# Editing a nanobody against an Acinetobacter lipoprotein

Target, a lipoprotein from an unclassified Acinetobacter (possibly one domain): MKINIFIPVVMILSILGCQKETDNIYSTLEFNHVNKKILDYLNVLDSVYSAKEEKVKILCTSYPYLYRYEYIPALLKVVPDKYNKENLLNELDFTMQYYQDKLRIDCHHLIVNKAITS

Starting nanobody, numbered sequentially along the chain: QVKLEESGGGSVQAGGSLRLSCAASGHIDRVYVMGWFRQVPGKEREGVARIRGSKDYTWYADSVRDRFTISQDNAKNTVYLQMNSLKLEDTAIYYCTLSSIGLFFSEYSAAVWGQGTQVTVSS

Modelled complex:
């Protein structure tokens, strides 16, 4: 008496593989997006056509916020073992000093005045 | 378009010195940072040194600090890397790079790369 048992082996394709590949694509897209936002801010700071009021807002608020809270995390997702946050923050301080000197903007004075008046 | 041309690579015995040069040509609209990366075959590129304007605005990797000196000429079109007390582990392809100020000096932020120049240190 011959028993033929056909058991279909259903291999569930690795959802973890698809999710990991999607996460890598998402991290690269996130980094490219934030990188472009940084460059757009720097373009305004470097432009002779941009108003000083706009440059003050970008330099003293928008750019350092974007760098600390979006750029650093996005970069460390792409290259988690190569750089550390302290080195990236030292670069931010360097850039902030450069533009404050070049544009004759004192972000510290402006931030203190805003805190006093709030 | 900006182009970078490296020169000054070659072979040297351990303890020797080499001086790399990188000349930038073309239209440069933005304030930039120039520097050097190196790559050992089969490894990731790593930052070596960067400069903007003067030695007060320099950075060095820990592995080369006090042995390598980066400098820039008065016209800011050429950077130099003086490499002293060379070691076997300094053998690599050295790439000149140009990057925008305001981005972290990394292989992902470099706007322009040179073709690379080989440095070989032998015992």
């Amino acid at each position: 008496m011959k028993i033929n048992i056909f058991i279909p082996v259903v291999m569930i394709l690795s959802i973890l593989g698809c999710q990991k590949e999607t996460d890598n694509i998402y991290s690269t897209l996130e980094f490219n997006h934030v990188n472009k936002k940084i460059l757009d801010y720097l373009n305004v700071l470097d432009s002779v056509y941009s108003a000083k009021e706009e440059k003050v807002k970008i330099l003293c608020t928008s750019y350092p916020y974007l760098y600390r809270y979006e750029y650093i995390p996005a970069l460390l997702k792409v290259v988690p073992d190569k750089y550390n946050k302290e080195n990236l923050l030292n670069e931010l301080d360097f850039t902030m000093q450069y533009y404050q000197d070049k544009l004759r903007i004192d972000c510290h004075h402006l931030i203190v005045n805003k805190a006093i008046t709030s | 378009q900006v182009k970078l041309e490296e020169s000054g690579g070659g072979s040297v015995q351990a303890g020797g010195s080499l001086r790399l040069s990188c000349a930038a040509s073309g239209h440069i609209d933005r304030v930039y940072v120039m520097g050097w990366f190196r790559q050992v075959p089969g490894k990731e590129r790593e930052g070596v040194a960067r400069i903007r304007g003067s030695k007060d605005y320099t950075w060095y990797a820990d592995s080369v600090r006090d042995r390598f000196t980066i400098s820039q000429d008065n016209a800011k079109n050429t950077v130099y890397l003086q490499m002293n007390s060379l070691k076997l582990e300094d053998t690599a392809i050295y790439y000149c790079t140009l990057s925008s100020i305001g981005l972290f000096f990394s292989e992902y932020s470099a706007a322009v790369w040179g073709q690379g120049t080989q440095v070989t240190v032998s015992s």

All structures and binding effects were predicted by evaluating modelled interfaces, and none was measured.

## CDR3 and the neighbouring loops

The first mutant, R30L/R50Y/G102L/F104H, altered all three CDRs of a starting nanobody that had no reliable placement on the target. It ranked worse. It too lacked a credible pose, so contacts could not explain the result.

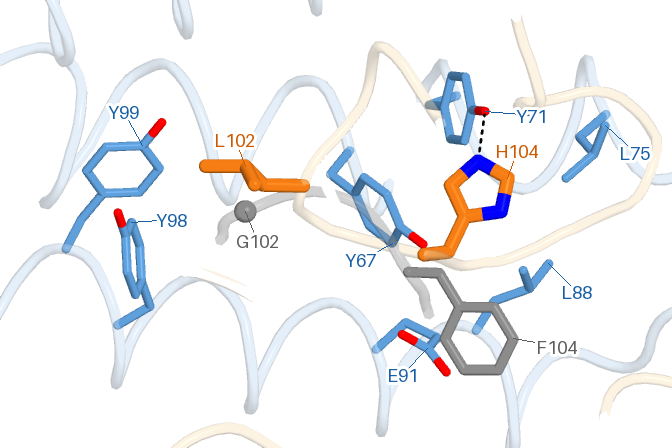
F104H and G102L near target Tyr67, Leu88 and Glu91, with old side chains gray, new ones orange and target residues blue. The close-ups each come from a single predicted structure, whose polar contacts are dashed; the text counts only contacts that most of the models share.

I101F/L103I/F104W/E107K changed hydrophobic shapes and reversed a charge in the starting CDR3, whose contacts were unknown. The predicted effect was negative, and the placement stayed uncertain.

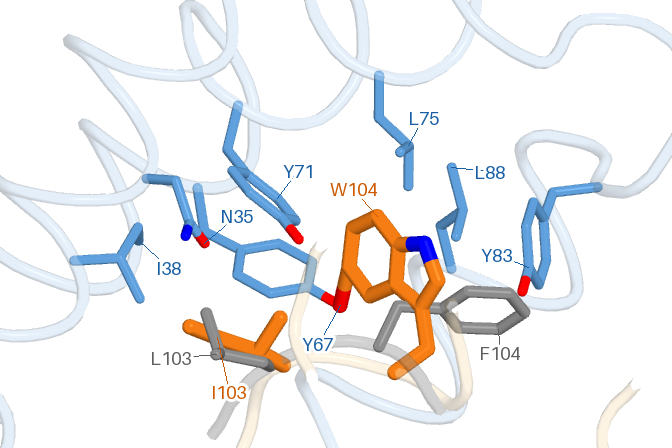
F104W and L103I near target Ile38, Tyr71 and Leu75.

V31L/G102S enlarged the unplaced Val31 in CDR1 and Gly102 in CDR3. This pair came out behind in the prediction, again without a dependable interface.

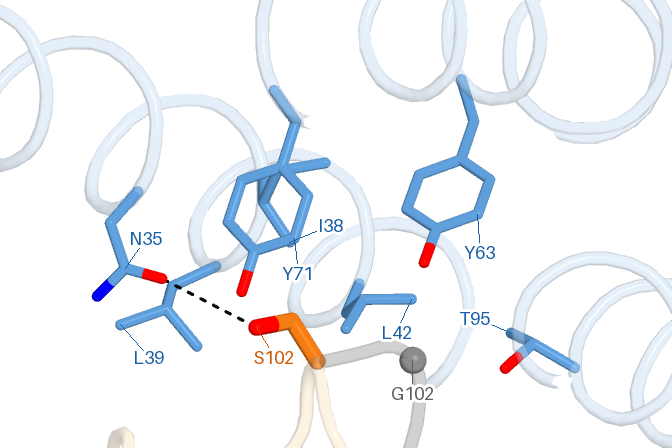
G102S near target Leu39, Leu42 and Tyr63.

S100A/G102S/L103F/S109Y replaced CDR3 residues with no established partners. It ranked worse and remained unplaced, leaving the starting design as the incumbent.

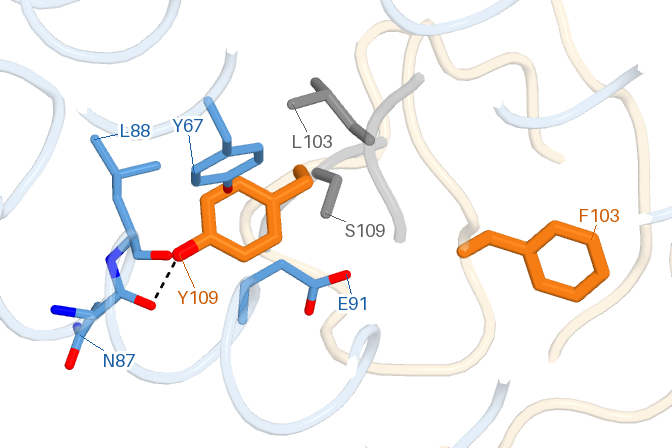
L103F and S109Y near target Tyr67, Leu88 and Glu91, with the old binder superposed on the new pose.

V31S/F104W put a small polar residue in CDR1 and a larger ring in CDR3, at positions still lacking defined contacts. It ranked far better and became the incumbent. A credible pose emerged, with Ser31 hydrogen-bonding to target Asp46, Tyr98 and Lys102, while Trp104 only grazed target Glu91. A hydroxyl plausibly suited that polar pocket better than valine or leucine, although neither edit was tested alone.

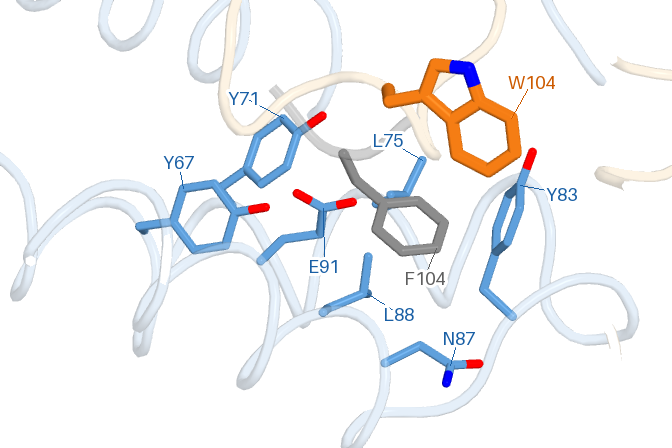
F104W near target Tyr83, Leu88 and Glu91.

R30M/Y57D/G102N/F105K changed Arg30, which brushed target Leu39 and Asp46, and Tyr57, which lay against target Phe94. It also replaced Gly102, whose backbone bonded to target Tyr67 and Thr95, and Phe105, which rested on target Asn87, Leu88 and Glu91. The predicted effect was strongly negative. The pose became unreliable, perhaps because charges replaced packed rings or asparagine crowded the glycine's site.

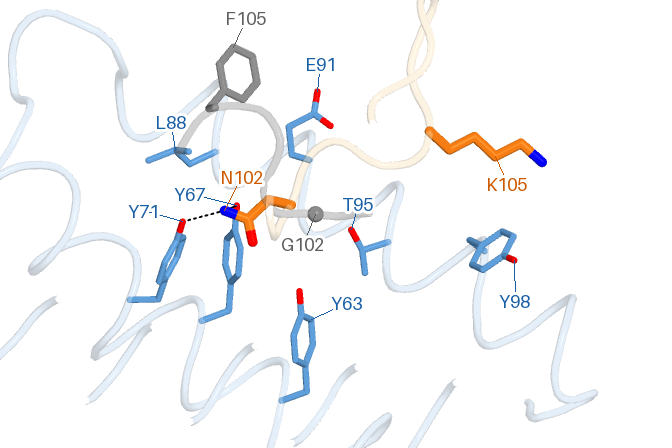
G102N and F105K near target Tyr67, Leu88, Glu91 and Thr95.

## CDR2 and the target's Tyr83–Phe94 stretch

R52G removed a CDR2 side chain that only skimmed target Phe94 and Tyr98. It came out ahead in the prediction and was carried forward. The pose shifted: binder Arg30 gained a hydrogen bond to target Asn43, Ser31 reached target Tyr99, and framework Arg45 made a backbone bond to target Lys82. The bulky arginine had probably hindered this seating.

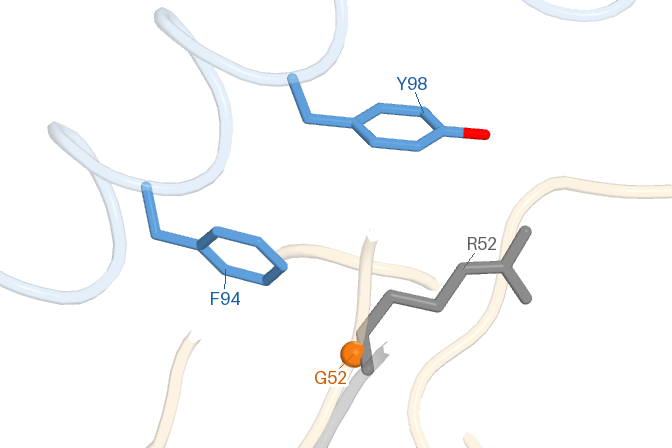
R52G beside target Phe94 and Tyr98.

F105V shrank the CDR3 ring that covered target Tyr83, Asn87, Leu88 and Glu91, at a position with a backbone bond to Tyr83. It ranked far worse. Valine no longer reached Asn87, the backbone bond moved to Glu91, and binder Gly102 lost its bond to target Tyr67. The broad ring seemed to fill this patch in a way a short, branched side chain could not.

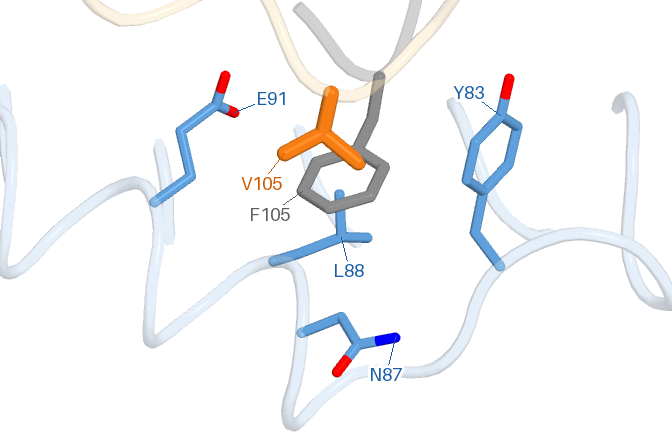
F105V against target Tyr83, Asn87, Leu88 and Glu91.

R30S/F105L replaced the same ring, along with the arginine bonded to target Asn43. The mutant fell well behind in the prediction. Ser30 merely brushed target Asp46, Leu105 lost target Tyr83, and binder Arg50 lost its salt bridge to target Glu91. Extra contacts from Trp104 did not compensate. Hydrophobicity alone appeared insufficient at 105, though R30S may have contributed.

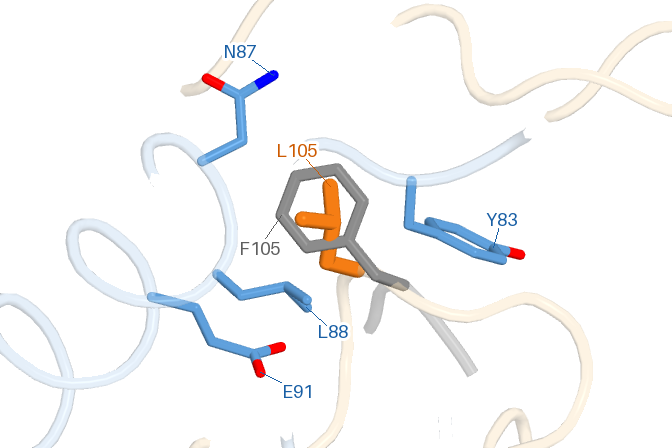
F105L against target Tyr83, Asn87, Leu88 and Glu91.

V33S/S106V exchanged the side chains of Val33 in CDR1, which touched target Phe94, and Ser106 in CDR3, which touched target Leu75. The predicted effect was large and negative. Val106 added target Tyr71, but Ser33 had no lasting partner, and binder Phe105 slipped off target Leu88. Losing nonpolar cover on Phe94 was one possible cause.

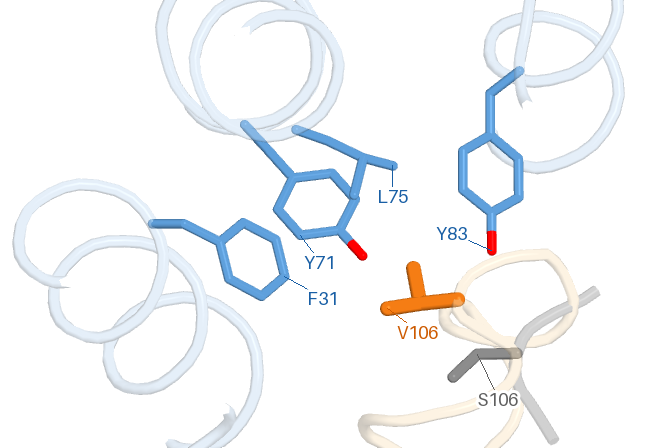
S106V near target Phe31, Tyr71, Leu75 and Tyr83.

## Around the target's Phe94 and Tyr98

G53I/I101Q added bulk at CDR2's Gly53, in light contact with target Phe94 and Tyr98, and polarity at CDR3's Ile101, nestled against those rings and Thr95. It ranked far worse. No trustworthy pose remained, which could reflect crowding at 53, an amide on a largely aromatic surface, or both.

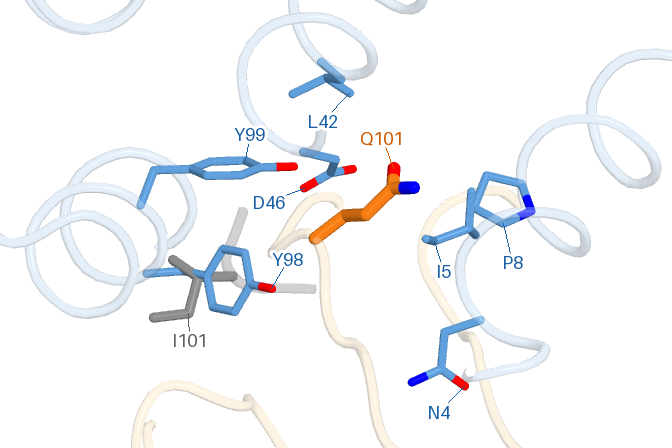
I101Q near target Leu42, Tyr98 and Tyr99.

Y57R/S100Q/I101V/Y108T altered Ile101 again, together with Tyr57 on target Phe94, Ser100 at the edge of target Leu39 and Leu42, and Tyr108 on target Phe31, Val78 and Val79. The predicted effect was positive, making this the incumbent. Arg57 kept Phe94 while adding a salt bridge to target Asp93 and a hydrogen bond to target Gln97. Gln100 lay against Leu42 and bonded to target Tyr99, which Val101 also reached. Together, these gains apparently outweighed the loss of Tyr108's packing and several other contacts.

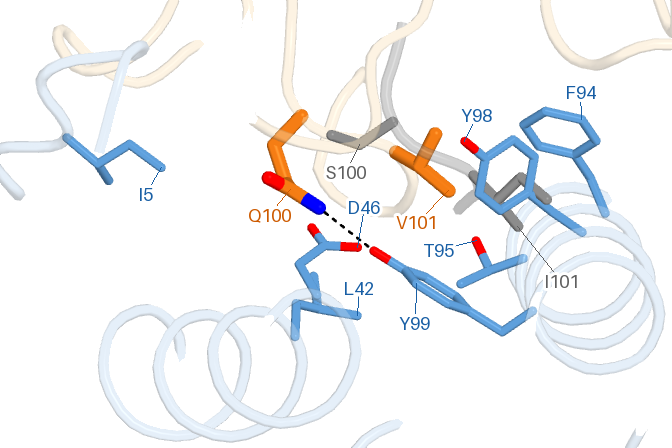
I101V and S100Q near target Leu42, Phe94, Tyr98 and Tyr99.

W59T removed the CDR2 indole resting on target Tyr83. It came out far behind in the prediction. Thr59 only grazed target Phe94 and the pose moved, costing Phe105 its contact with Tyr83 and breaking the bonds from Arg45 and Gln100, despite gains elsewhere. The large ring probably steadied this side of the interface.

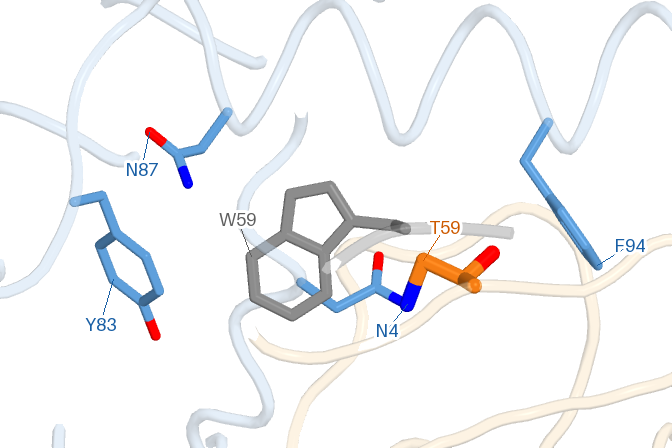
W59T near target Tyr83, Asn87 and Phe94.

## The target's Asp46 pocket and the CDR3 contacts

S31D/L103M/S106N/A110Y changed Ser31, bonded to target Asp46, Tyr98 and Lys102, and Leu103, set among target Ile38, Leu39, Leu42 and Tyr71. Of the other replaced residues, Ser106 now touched target Phe31 and Ala110 had no consistent partner. The mutant ranked worse. Asp31 formed a salt bridge with Lys102 but sat near the like-charged Asp46, and Met103 lost Ile38 and Tyr71. Repulsion and thinner packing may have outweighed Asn106's new hydrogen bonds and Tyr110's contact with Leu39.

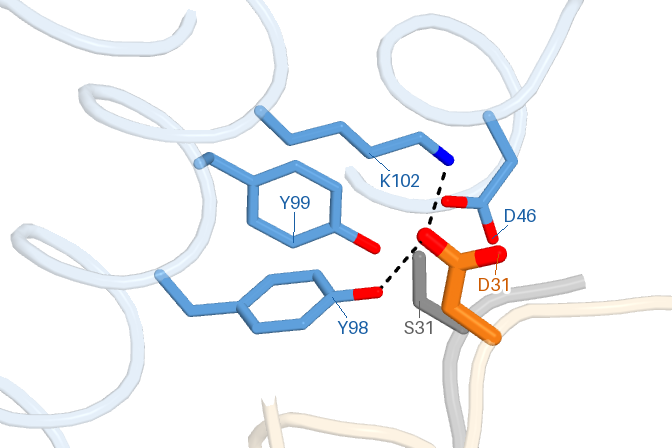
S31D among target Asp46, Tyr98, Tyr99 and Lys102.

Y32M/R57K/F105I/S106V replaced Tyr32, which skimmed target Tyr98, and Arg57, paired with target Asp93, as well as Phe105 on the target's Tyr83 patch and Ser106 on its Phe31. The predicted effect was strongly negative. Met32 remained peripheral and Val106 moved to target Leu75 and Tyr83. Lys57 lost the salt bridge, Ile105 lost Tyr83 and target Leu88, and binder Trp59 and Glu107 also left Tyr83. This fitted a preference for phenylalanine at 105, without isolating it.

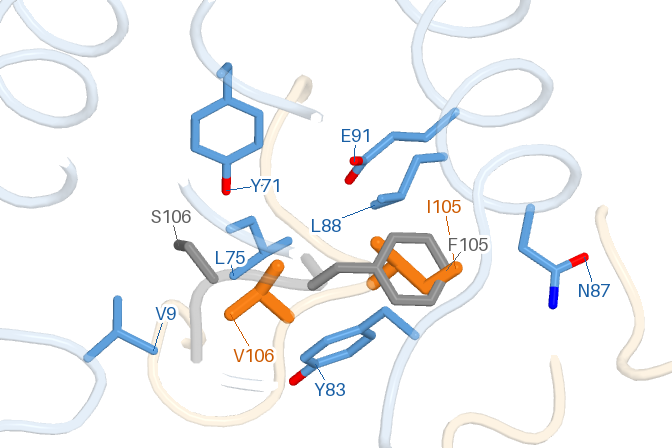
F105I and S106V near target Leu75, Tyr83, Leu88 and Glu91.

## What the target wants

The best design carried V31S/R52G/Y57R/S100Q/I101V/F104W/Y108T and ranked far better than the start, with a confidently modelled interface.

Final sequence: QVKLEESGGGSVQAGGSLRLSCAASGHIDRSYVMGWFRQVPGKEREGVARIGGSKDRTWYADSVRDRFTISQDNAKNTVYLQMNSLKLEDTAIYYCTLSQVGLWFSETSAAVWGQGTQVTVSS

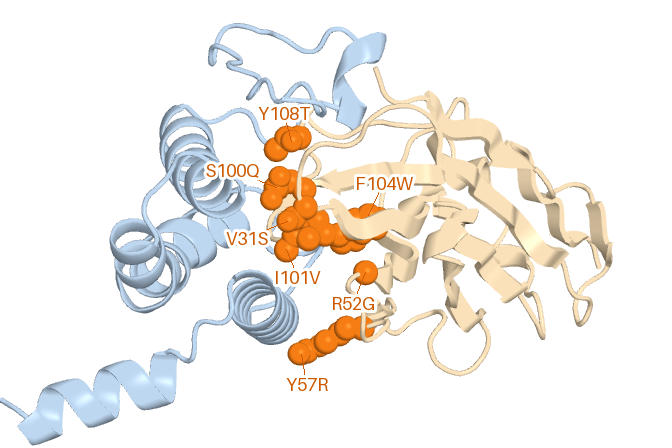
The final complex, with the target pale blue, the binder pale orange and side chains differing from the start as orange spheres.

The predictions favored large rings around target Tyr83, supplied by binder Trp59 and Phe105; shrinking either alone was very costly. They also favored glycine over arginine at binder position 52.

Evidence from combined edits was less direct. It favored a small, neutral hydrogen-bonding residue at binder 31 for target Asp46, Tyr98 and Lys102, and nonpolar side chains at 33 and 101 against target Phe94. Binder Leu103 covered the target's Ile38–Leu42 patch, and Gln100 reached its Tyr99. Complementary charges completed the model, with binder Arg50, Lys55, Arg57 and Glu107 pairing with target Glu91, Asp101, Asp93 and Lys82, respectively.

The predictions argued against aliphatic replacements for Phe105 and, more tentatively, against an acid facing target Asp46, polar residues at binder 33 or 101, and added bulk at binder Gly53 or Gly102.